# Designing a nanobody against pike 5-hydroxymethyl-dUMP N-hydrolase

The nanobody covers a largely helical surface, bordered by strands, on 5-hydroxymethyl-dUMP N-hydrolase from Esox lucius. The structures here are computed, so read every effect on binding as a prediction rather than a measurement.

Target sequence: MHIYFCGSIRGGRQDVIIYQRIVQTLQKYGEVLTEHVSHSDLSERGEDAVQDGDKFIHDRDMEWLVMSDVIIAEVTQPSLGVGYELGSARGMRKKILCLFRPSSGKSLSAMVRGAVDGSLFQVRDYKEEEVEGILEEYFKGLSKD

Starting nanobody: QVQLQESGGGLVQPGGSLRLSCAASGFTFSQYAMSWVRQAPEKGLEWVSTILPITGAGYYKDSVKGRFTVSRDNAKNTLYLQMNSLKPEDAAQYYCARSKGPYGGLSVDAVGLRGQGTQVTVSS

Backbone model:
């Protein structure tokens, strides 16, 4: 199973910690496609890549969406990129789980909450300590399909 | 075990052409972005080109755009680099590299495993 994970690359320290926790958990269920890596790998990133940086990032993420069976998105920190990927993945009819932390004090966009359809597109509000259990429940539900 | 084996290097005159090949095994080649990186004497490792696995889209260092073409054959687990209009500054040990994770990025920091390399020499 290929799993695409996305979240804001502009998030704060707490977002980085929860993203790493989510990615580590997702590895139990499949091969994880993501830009979100461990702290040791963050210092090695080359956002200053050659002039094809934006095109490469776009083309890579689109290929990740095509390749993936499931999309897991952490949507607490607003991101145009994550929103674009979710819209594209929904158009491809991918299975999508969005994870939102109400403790952030932020509101999740109606475009995301309203996309819930009872089958492919789900939104779960969560507390950080619940995330592994929510993911386990979600993936157990997928294996029945 | 993952293995990458480069071939096709050699001696060529300025303006000449070479085609490098890289045979891959031990992983699902069709799921990884692949790169060419090179190292010249007295220089560090330098990113040259990357190719995506599904579309086959290629990305190039500016100094090689229009002269080099990266390609792949996922059925044969083989990566290629066609090098035309070679210049003395292109002389280097060339390495086939698999990205860190499936797609990595467009830099030497984004590559993980690489092969033993193949030497390209451009003599005036």
């Amino acid at each position: 199973m290929h799993i695409y994970f996305c979240g804001s690359i502009r998030g704060g320290r707490q977002d980085v910690i929860i993203y790493q926790r989510i990615v580590q958990t997702l590895q139990k269920y499949g091969e994880v496609l993501t830009e979100h890596v461990s702290h040791s790998d963050l210092s090695e990133r080359g956002e200053d890549a050659v002039q094809d940086g934006d095109k490469f990032i776009h083309d890579r993420d689109m290929e990740w969406l095509v390749m993936s069976d499931v999309i897991i998105a952490e949507v607490t920190q607003p991101s145009l990129g994550v929103g674009y990927e979710l819209g594209s993945a929904r158009g491809m009819r991918k299975k999508i789980l969005c994870l939102f932390r109400p403790s952030s004090g932020k509101s999740l966009s109606a475009m995301v909450r309203g996309a819930v359809d009872g089958s492919l597109f789900q939104v779960r509000d969560y507390k950080e300590e619940e995330v592994e259990g929510i993911l386990e429940e979600y993936f157990k539900g997928l294996s029945k399909d | 075990q993952v293995q990458l084996q480069e071939s096709g290097g050699g001696l060529v005159q300025p303006g000449g052409s070479l085609r490098l090949s890289c045979a891959a095994s031990g992983f699902t080649f069709s799921q990884y972005a692949m790169s060419w990186v090179r190292q010249a004497p007295e220089k560090g490792l330098e990113w040259v080109s990357t190719i995506l696995p599904i579309t086959g889209a290629g990305y190039y260092k500016d100094s090689v755009k229009g002269r080099f073409t990266v390609s792949r054959d996922n059925a044969k687990n083989t990566l290629y680099l066609q090098m035309n209009s070679l210049k003395p500054e292109d002389a280097a040990q060339y390495y086939c590299a698999r990205s860190k994770g499936p797609y990595g990025g467009l830099s030497v920091d984004a590559v993980g495993l690489r092969g033993q390399g193949t030497q390209v020499t451009v003599s005036s």

Numbering runs sequentially along each chain, with no antibody scheme, and residues are the binder's unless marked as the target's. Each variant is made from, and compared with, the incumbent, meaning the best design so far.

## Variant 1

Q: In CDR2, Y59 rests against target D52 and F56 and hydrogen-bonds to target D59. In CDR3, G105 grazes target F56 and D109 has no steady partner. What do Y59K, G105W and D109E do?

A: Predicted binding is far weaker, and the starting design stays. The nanobody cannot be placed reliably, so new contacts offer no explanation, though losing tyrosine's ring and hydroxyl is a plausible cost.

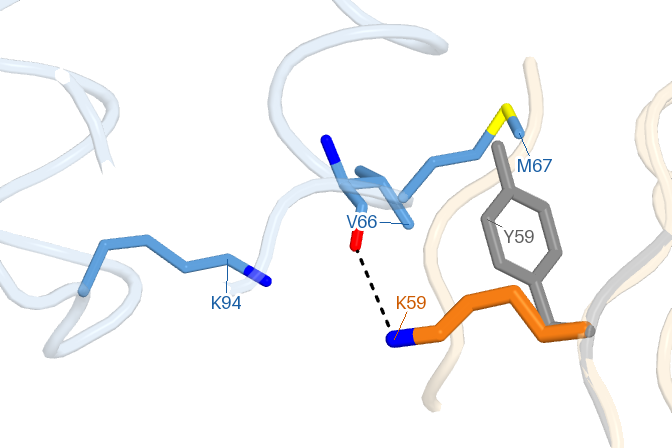
Y59K is shown with target V66, M67 and K94, the old binder overlaid on the new pose (old side chain gray, new orange, target blue). In every panel, a dashed line is a polar contact in that particular model; the text goes by what most predictions agree on, which may be fewer bonds.

## Variant 2

Q: Q31 in CDR1 hydrogen-bonds to target H2. In CDR3, S99 lacks a stable contact and Y103 lies against target R60 and W64. How do Q31E, S99Q and Y103T fare?

A: The variant is probably inferior by the score and is dropped. In an altered pose, E31 only skims target H2 and M67, Q99 brushes target F56, and T103 meets target V37 and S38. L52 loses target F56. Reduced packing against the target's aromatic rings may be responsible.

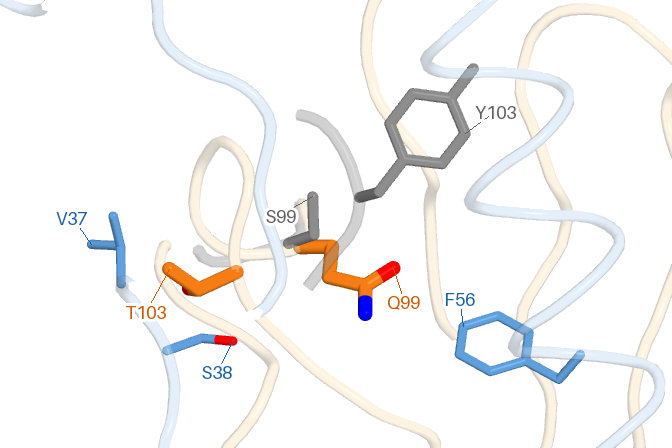
Y103T and S99Q appear with target V37, S38 and F56, the old binder overlaid on the new pose.

## Variant 3

Q: I54 in CDR2 touches target E63, V66 and M67, with a backbone hydrogen bond to that glutamate. P102 in CDR3 touches target L33, while S99 has no partner. What follows from I54L, S99I and P102G?

A: Predicted affinity is lower, so the incumbent remains. No dependable pose emerges, which leaves the cause open.

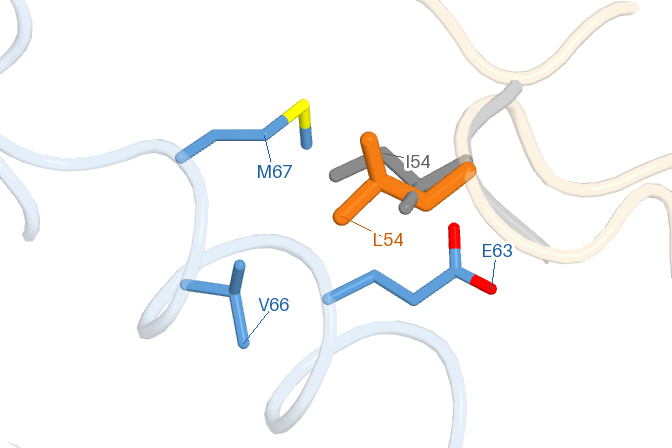
I54L is shown beside target E63, V66 and M67.

## Variant 4

Q: Q31 hydrogen-bonds to target H2, P102 meets target L33, and Y103 contacts target R60 and W64. What happens with Q31E, P102G and Y103R?

A: Predicted binding is stronger, and all three mutations carry forward. E31 keeps the bond to target H2, despite the nearby negative charge of target E31. The G102 backbone hydrogen-bonds to target W64, and R103 lies against target V37 and W64. A more flexible loop bearing a positive charge may suit this acidic surface, but no single mutation can be credited.

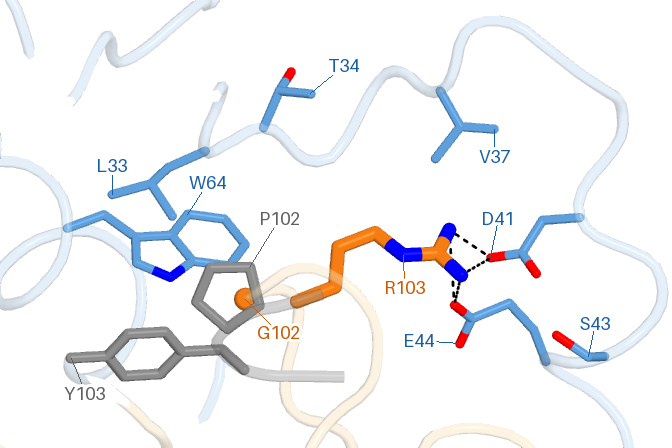
Y103R and P102G appear with target L33, T34, V37, D41, S43, E44 and W64.

## Variant 5

Q: Y59 touches target F56 and hydrogen-bonds to target D59. D109 grazes target E44, and its neighbour A110 has no regular contact. How do Y59K, D109Q and A110N compare?

A: This variant is far inferior by the score and is discarded. Its placement is uncertain. Both variants containing Y59K fall sharply, suggesting that lysine cannot replace the tyrosine even beside an aspartate, although neither isolates it.

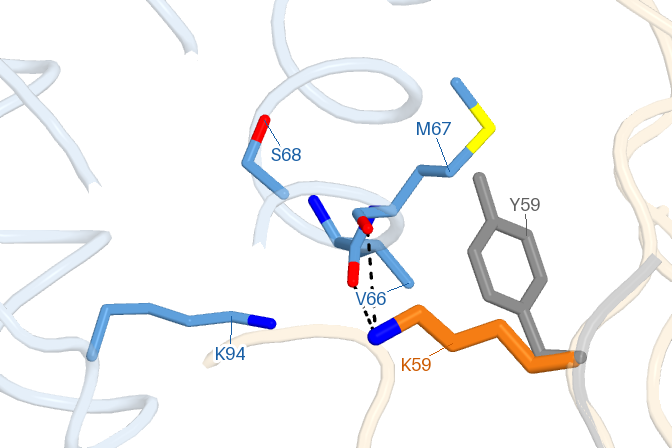
Y59K appears with target V66, M67, S68 and K94, the old binder overlaid on the new pose.

## Variant 6

Q: I54 sits against target E63, V66 and M67, while D109 brushes target E44. What is the effect of I54L and D109G?

A: Predicted affinity is essentially unchanged, and the incumbent stays. L54 reproduces isoleucine's contacts, the G109 backbone hydrogen-bonds to target S43 and E44, and T50 gains target F56. Leucine appears to be an even exchange, and the added contacts bring no evident net benefit.

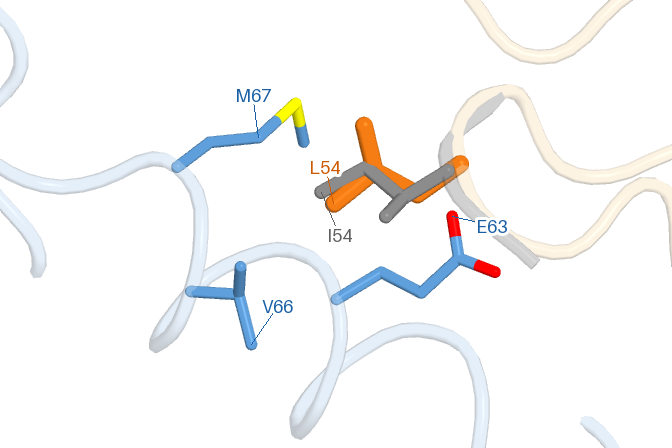
I54L is drawn with target E63, V66 and M67.

## Variant 7

Q: P53 in CDR2 skims target E63 and M67. R103 contacts target V37 and W64, and the G104 backbone hydrogen-bonds to target R60. What do P53R, R103K and G104Q produce?

A: Much weaker predicted binding rules them out. There is no trustworthy pose to interpret. Proline restricts a backbone and glycine permits unusual turns, so replacing both might distort the loops.

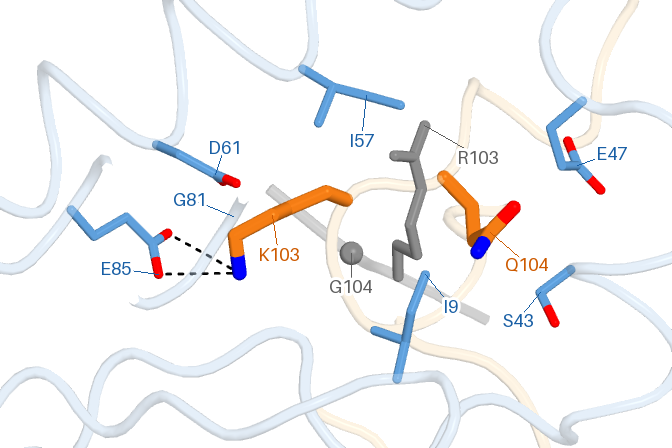
R103K and G104Q appear with target I9, S43, E47, I57, D61, G81 and E85, the old binder overlaid on the new pose.

## Variant 8

Q: A33 in CDR1 makes no lasting contact, I54 meets target E63, V66 and M67, and G101 in CDR3 just reaches target E31. How do A33I, I54L and G101L fare?

A: The variant is superior by the score and becomes the incumbent. I33 now lies against target R60 and W64, L101 covers target E31 and L33, and L54 preserves the earlier contacts. The binder repositions, separating its E31 from target E31, while R103 leaves target W64. The gain plausibly comes from larger nonpolar side chains filling space at 33 and 101, though neither is tested alone.

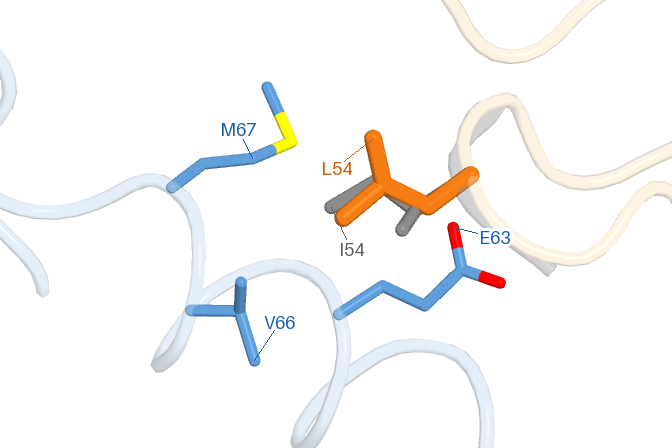
Target E63, V66 and M67 are shown around I54L.

## Variant 9

Q: T50 in CDR2 rests on target F56, and D109 on target G46. What changes with T50V and D109K?

A: Predicted affinity is slightly lower, and neither is kept. V50 touches target V50 and F56, and K109 meets target R45 and G46. As the binder moves, G104 and L106 lose their backbone bonds to target R60 and D52 respectively, which may outweigh the new packing.

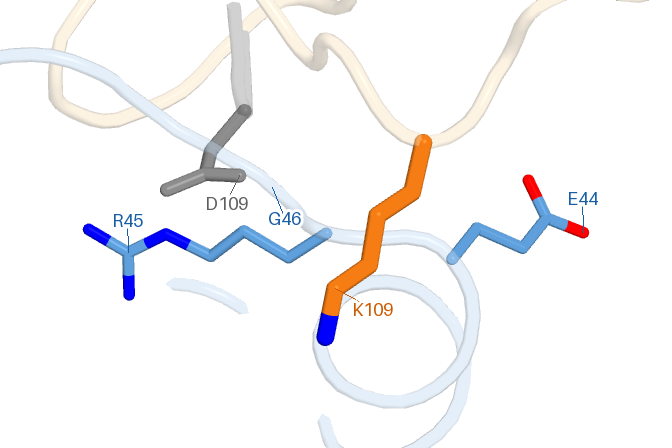
D109K appears with target E44, R45 and G46, the old binder overlaid on the new pose.

## Variant 10

Q: G56 in CDR2 grazes target E63, while S99 and V111 in CDR3 lack steady partners. What comes of G56S, S99N and V111F?

A: Predicted binding is weaker, leaving the incumbent in place. None of the new side chains adds a contact. In the adjusted pose, K100 loses its salt bridge to target E44, Y59 leaves target K55, and L101 leaves target E31. An indirect effect on loop shape seems possible.

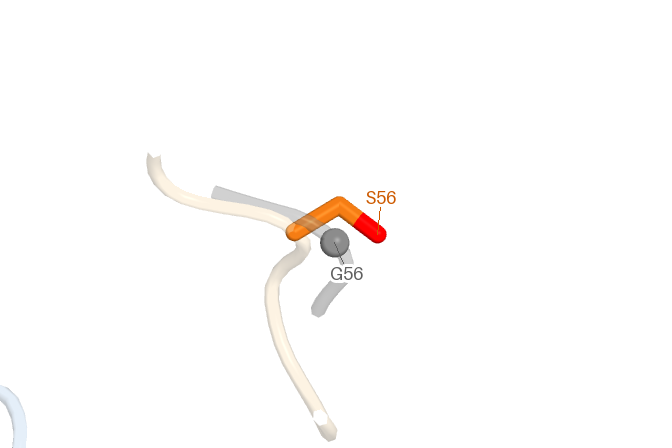
G56S is shown with no target residue close enough to draw.

## Variant 11

Q: L54 contacts target E63, V66 and M67, L101 covers target E31 and L33, and G102 bonds backbone to backbone with target T34. How do L54M, L101Y and G102Y compare?

A: The variant is about level by the score and is not adopted. M54 retains leucine's contacts, Y101 moves to target H39 and L42, and Y102 takes over target L33. K100's salt bridge to target E44 is among the losses, so the rearrangement may simply trade comparable interactions.

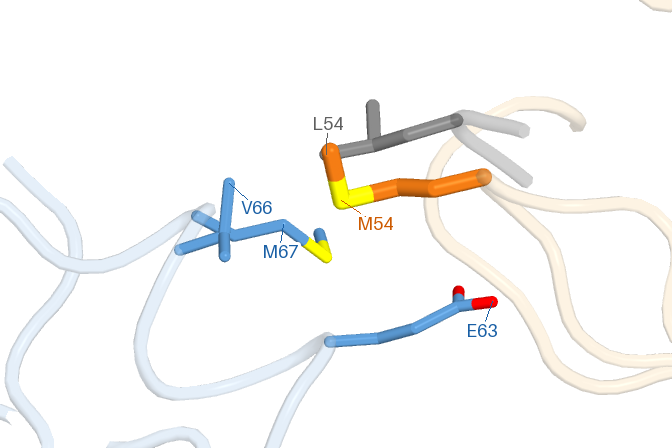
L54M is shown beside target E63, V66 and M67.

## Variant 12

Q: In CDR3, K100 forms salt bridges with target D41 and E44, L101 touches target E31 and L33, and R103 pairs with target D41. What do K100P, L101K and R103A do?

A: Predicted binding is about the same, so the incumbent holds. P100 and A103 settle against target L42. New salt bridges join K101 to target E31 and framework K65 to target D52, perhaps compensating for those removed.

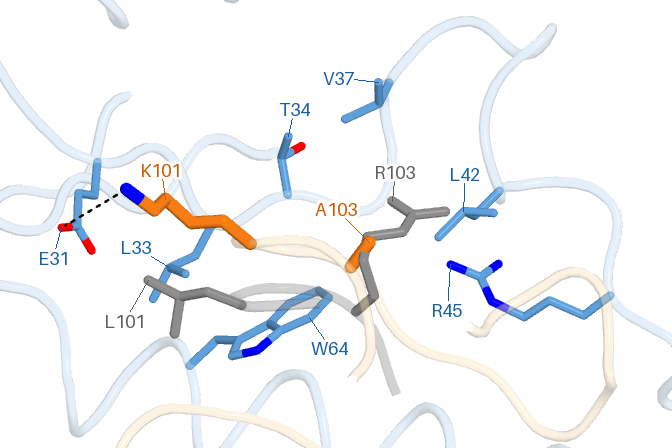
R103A and L101K appear with target E31, L33, T34, V37, L42, R45 and W64.

## Variant 13

Q: The binder's E31 rests against target M67, and K100 bridges target D41 and E44. What follows from E31N and K100R?

A: The pair gives lower predicted affinity and is dropped. N31 only brushes target H2 and M67, R100 pairs with target D41 alone, and Y59 loses target K55. These losses may matter because little replaces them beyond a contact between D109 and target D48.

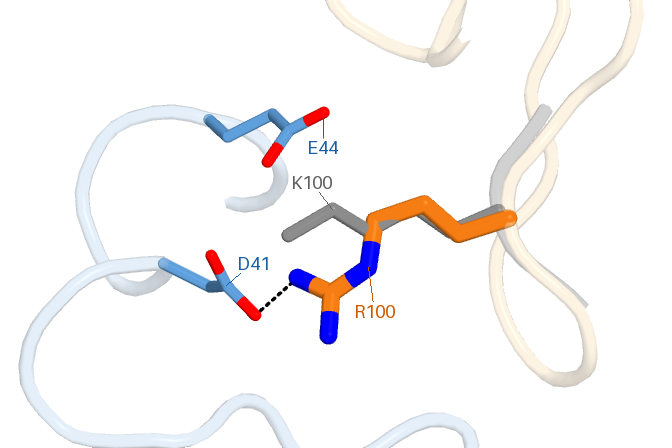
K100R is drawn with target D41 and E44.

## Variant 14

Q: G56 lightly touches target E63, and G112 in CDR3 has no consistent contact. How do G56S and G112D fare?

A: Predicted binding is slightly stronger, and both join the incumbent. Neither residue gains a contact. The binder resettles, forming a salt bridge from K65 to target D52 while losing the one from K100 to target E44 and L106's backbone bond to target D52. This exchange does not clearly explain the small gain.

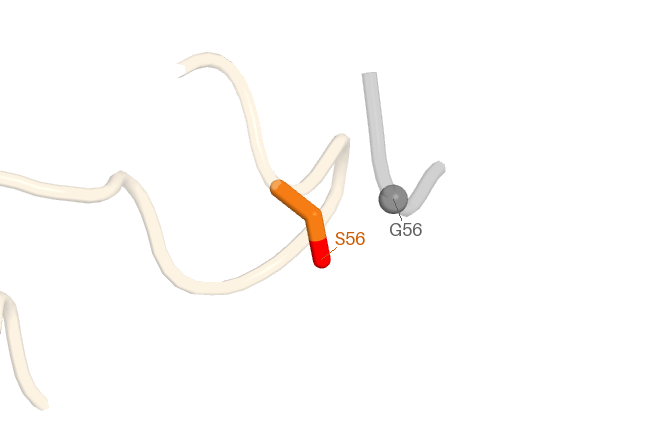
G56S appears alone, with no target residue near enough to include.

## Variant 15

Q: E31 touches target M67. Y59 lies against target K55, F56 and D59, hydrogen-bonding to the last, and L106 in CDR3 also meets target F56. What happens with E31Q, Y59Q and L106Y?

A: Predicted affinity is far lower, and the incumbent stands. Q31 only skims target H2 and M67, and Q59 retains just target F56. Y106 instead engages target A49 through G53, and K65 loses its salt bridge. Despite several new hydrogen bonds, disturbing the packing around target F56 probably costs more.

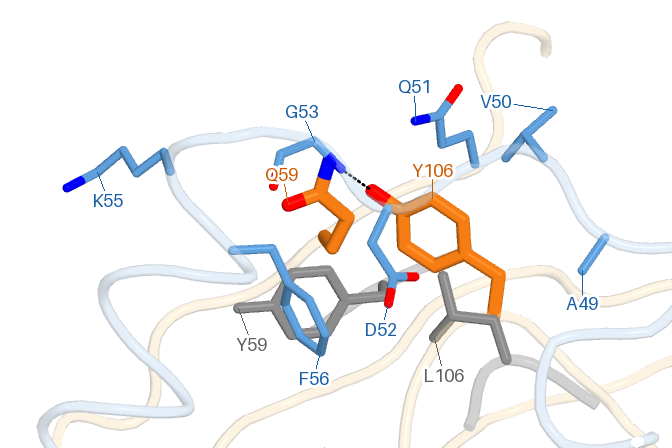
L106Y and Y59Q appear with target A49 through G53, K55 and F56, the old binder overlaid on the new pose.

## Variant 16

Q: L54 contacts target E63, V66 and M67, L101 meets target E31, and L106 meets target F56. What is the effect of L54N, L101H and L106V?

A: By the score the variant is far inferior, and it is not kept. N54 holds the backbone bond to target E63 but loses leucine's packing, and I33 leaves target W64. H101 touches target E31 and L33, while V106 touches target R45, V50 and F56. Polar asparagine at a greasy patch is the likeliest cause, though it is not isolated.

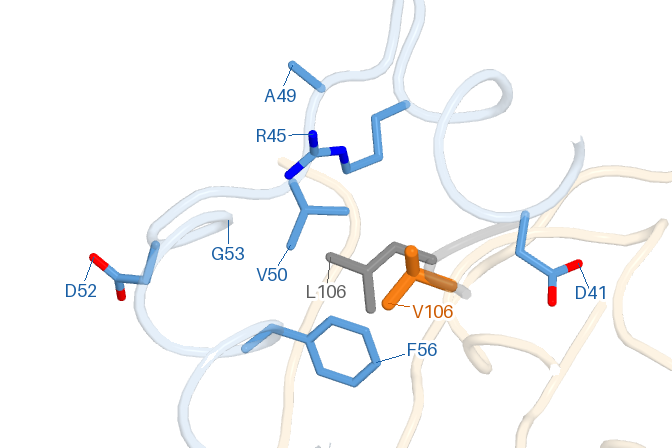
L106V is shown with target D41, R45, A49, V50, D52, G53 and F56.

## The resulting design

Variant 14 is the overall best, carrying Q31E, A33I, I54L, G56S, G101L, P102G, Y103R and G112D. Its predicted binding is far stronger than the starting design's, and its interface is modelled with moderate confidence.

Final sequence: QVQLQESGGGLVQPGGSLRLSCAASGFTFSEYIMSWVRQAPEKGLEWVSTILPLTSAGYYKDSVKGRFTVSRDNAKNTLYLQMNSLKPEDAAQYYCARSKLGRGGLSVDAVDLRGQGTQVTVSS

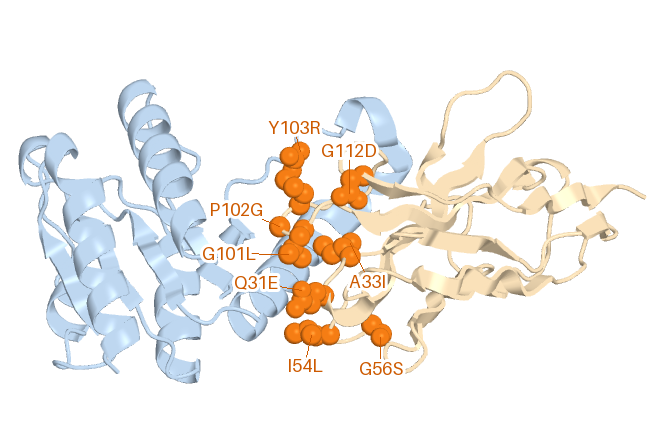
The final complex shows the target in pale blue and the binder in pale orange, with side chains that differ from the start as orange spheres.

## What this target wants

The predictions favor nonpolar packing along the target helix, secured by hydrogen bonds from CDR2. Tyrosine at binder position 59 covers target K55 and F56 and bonds to target D59, while T50, L52 and L106 also gather around target F56. Position 54 suits isoleucine, leucine or methionine against target V66 and M67, with T55 bonding to target E63.

They also favor isoleucine at 33, against target R60 and W64, in combination with leucine at 101. Framework K61 and K65 supply positive partners for target D48 and D52. Positions 100 to 103 accept several chemistries when lost contacts are replaced.

The predictions argue against lysine or glutamine at 59, asparagine at 54, and replacing P53 and G104 together, although each comes with other mutations. Extra contacts at the edge of the site seem a poor exchange for the packing on the helix.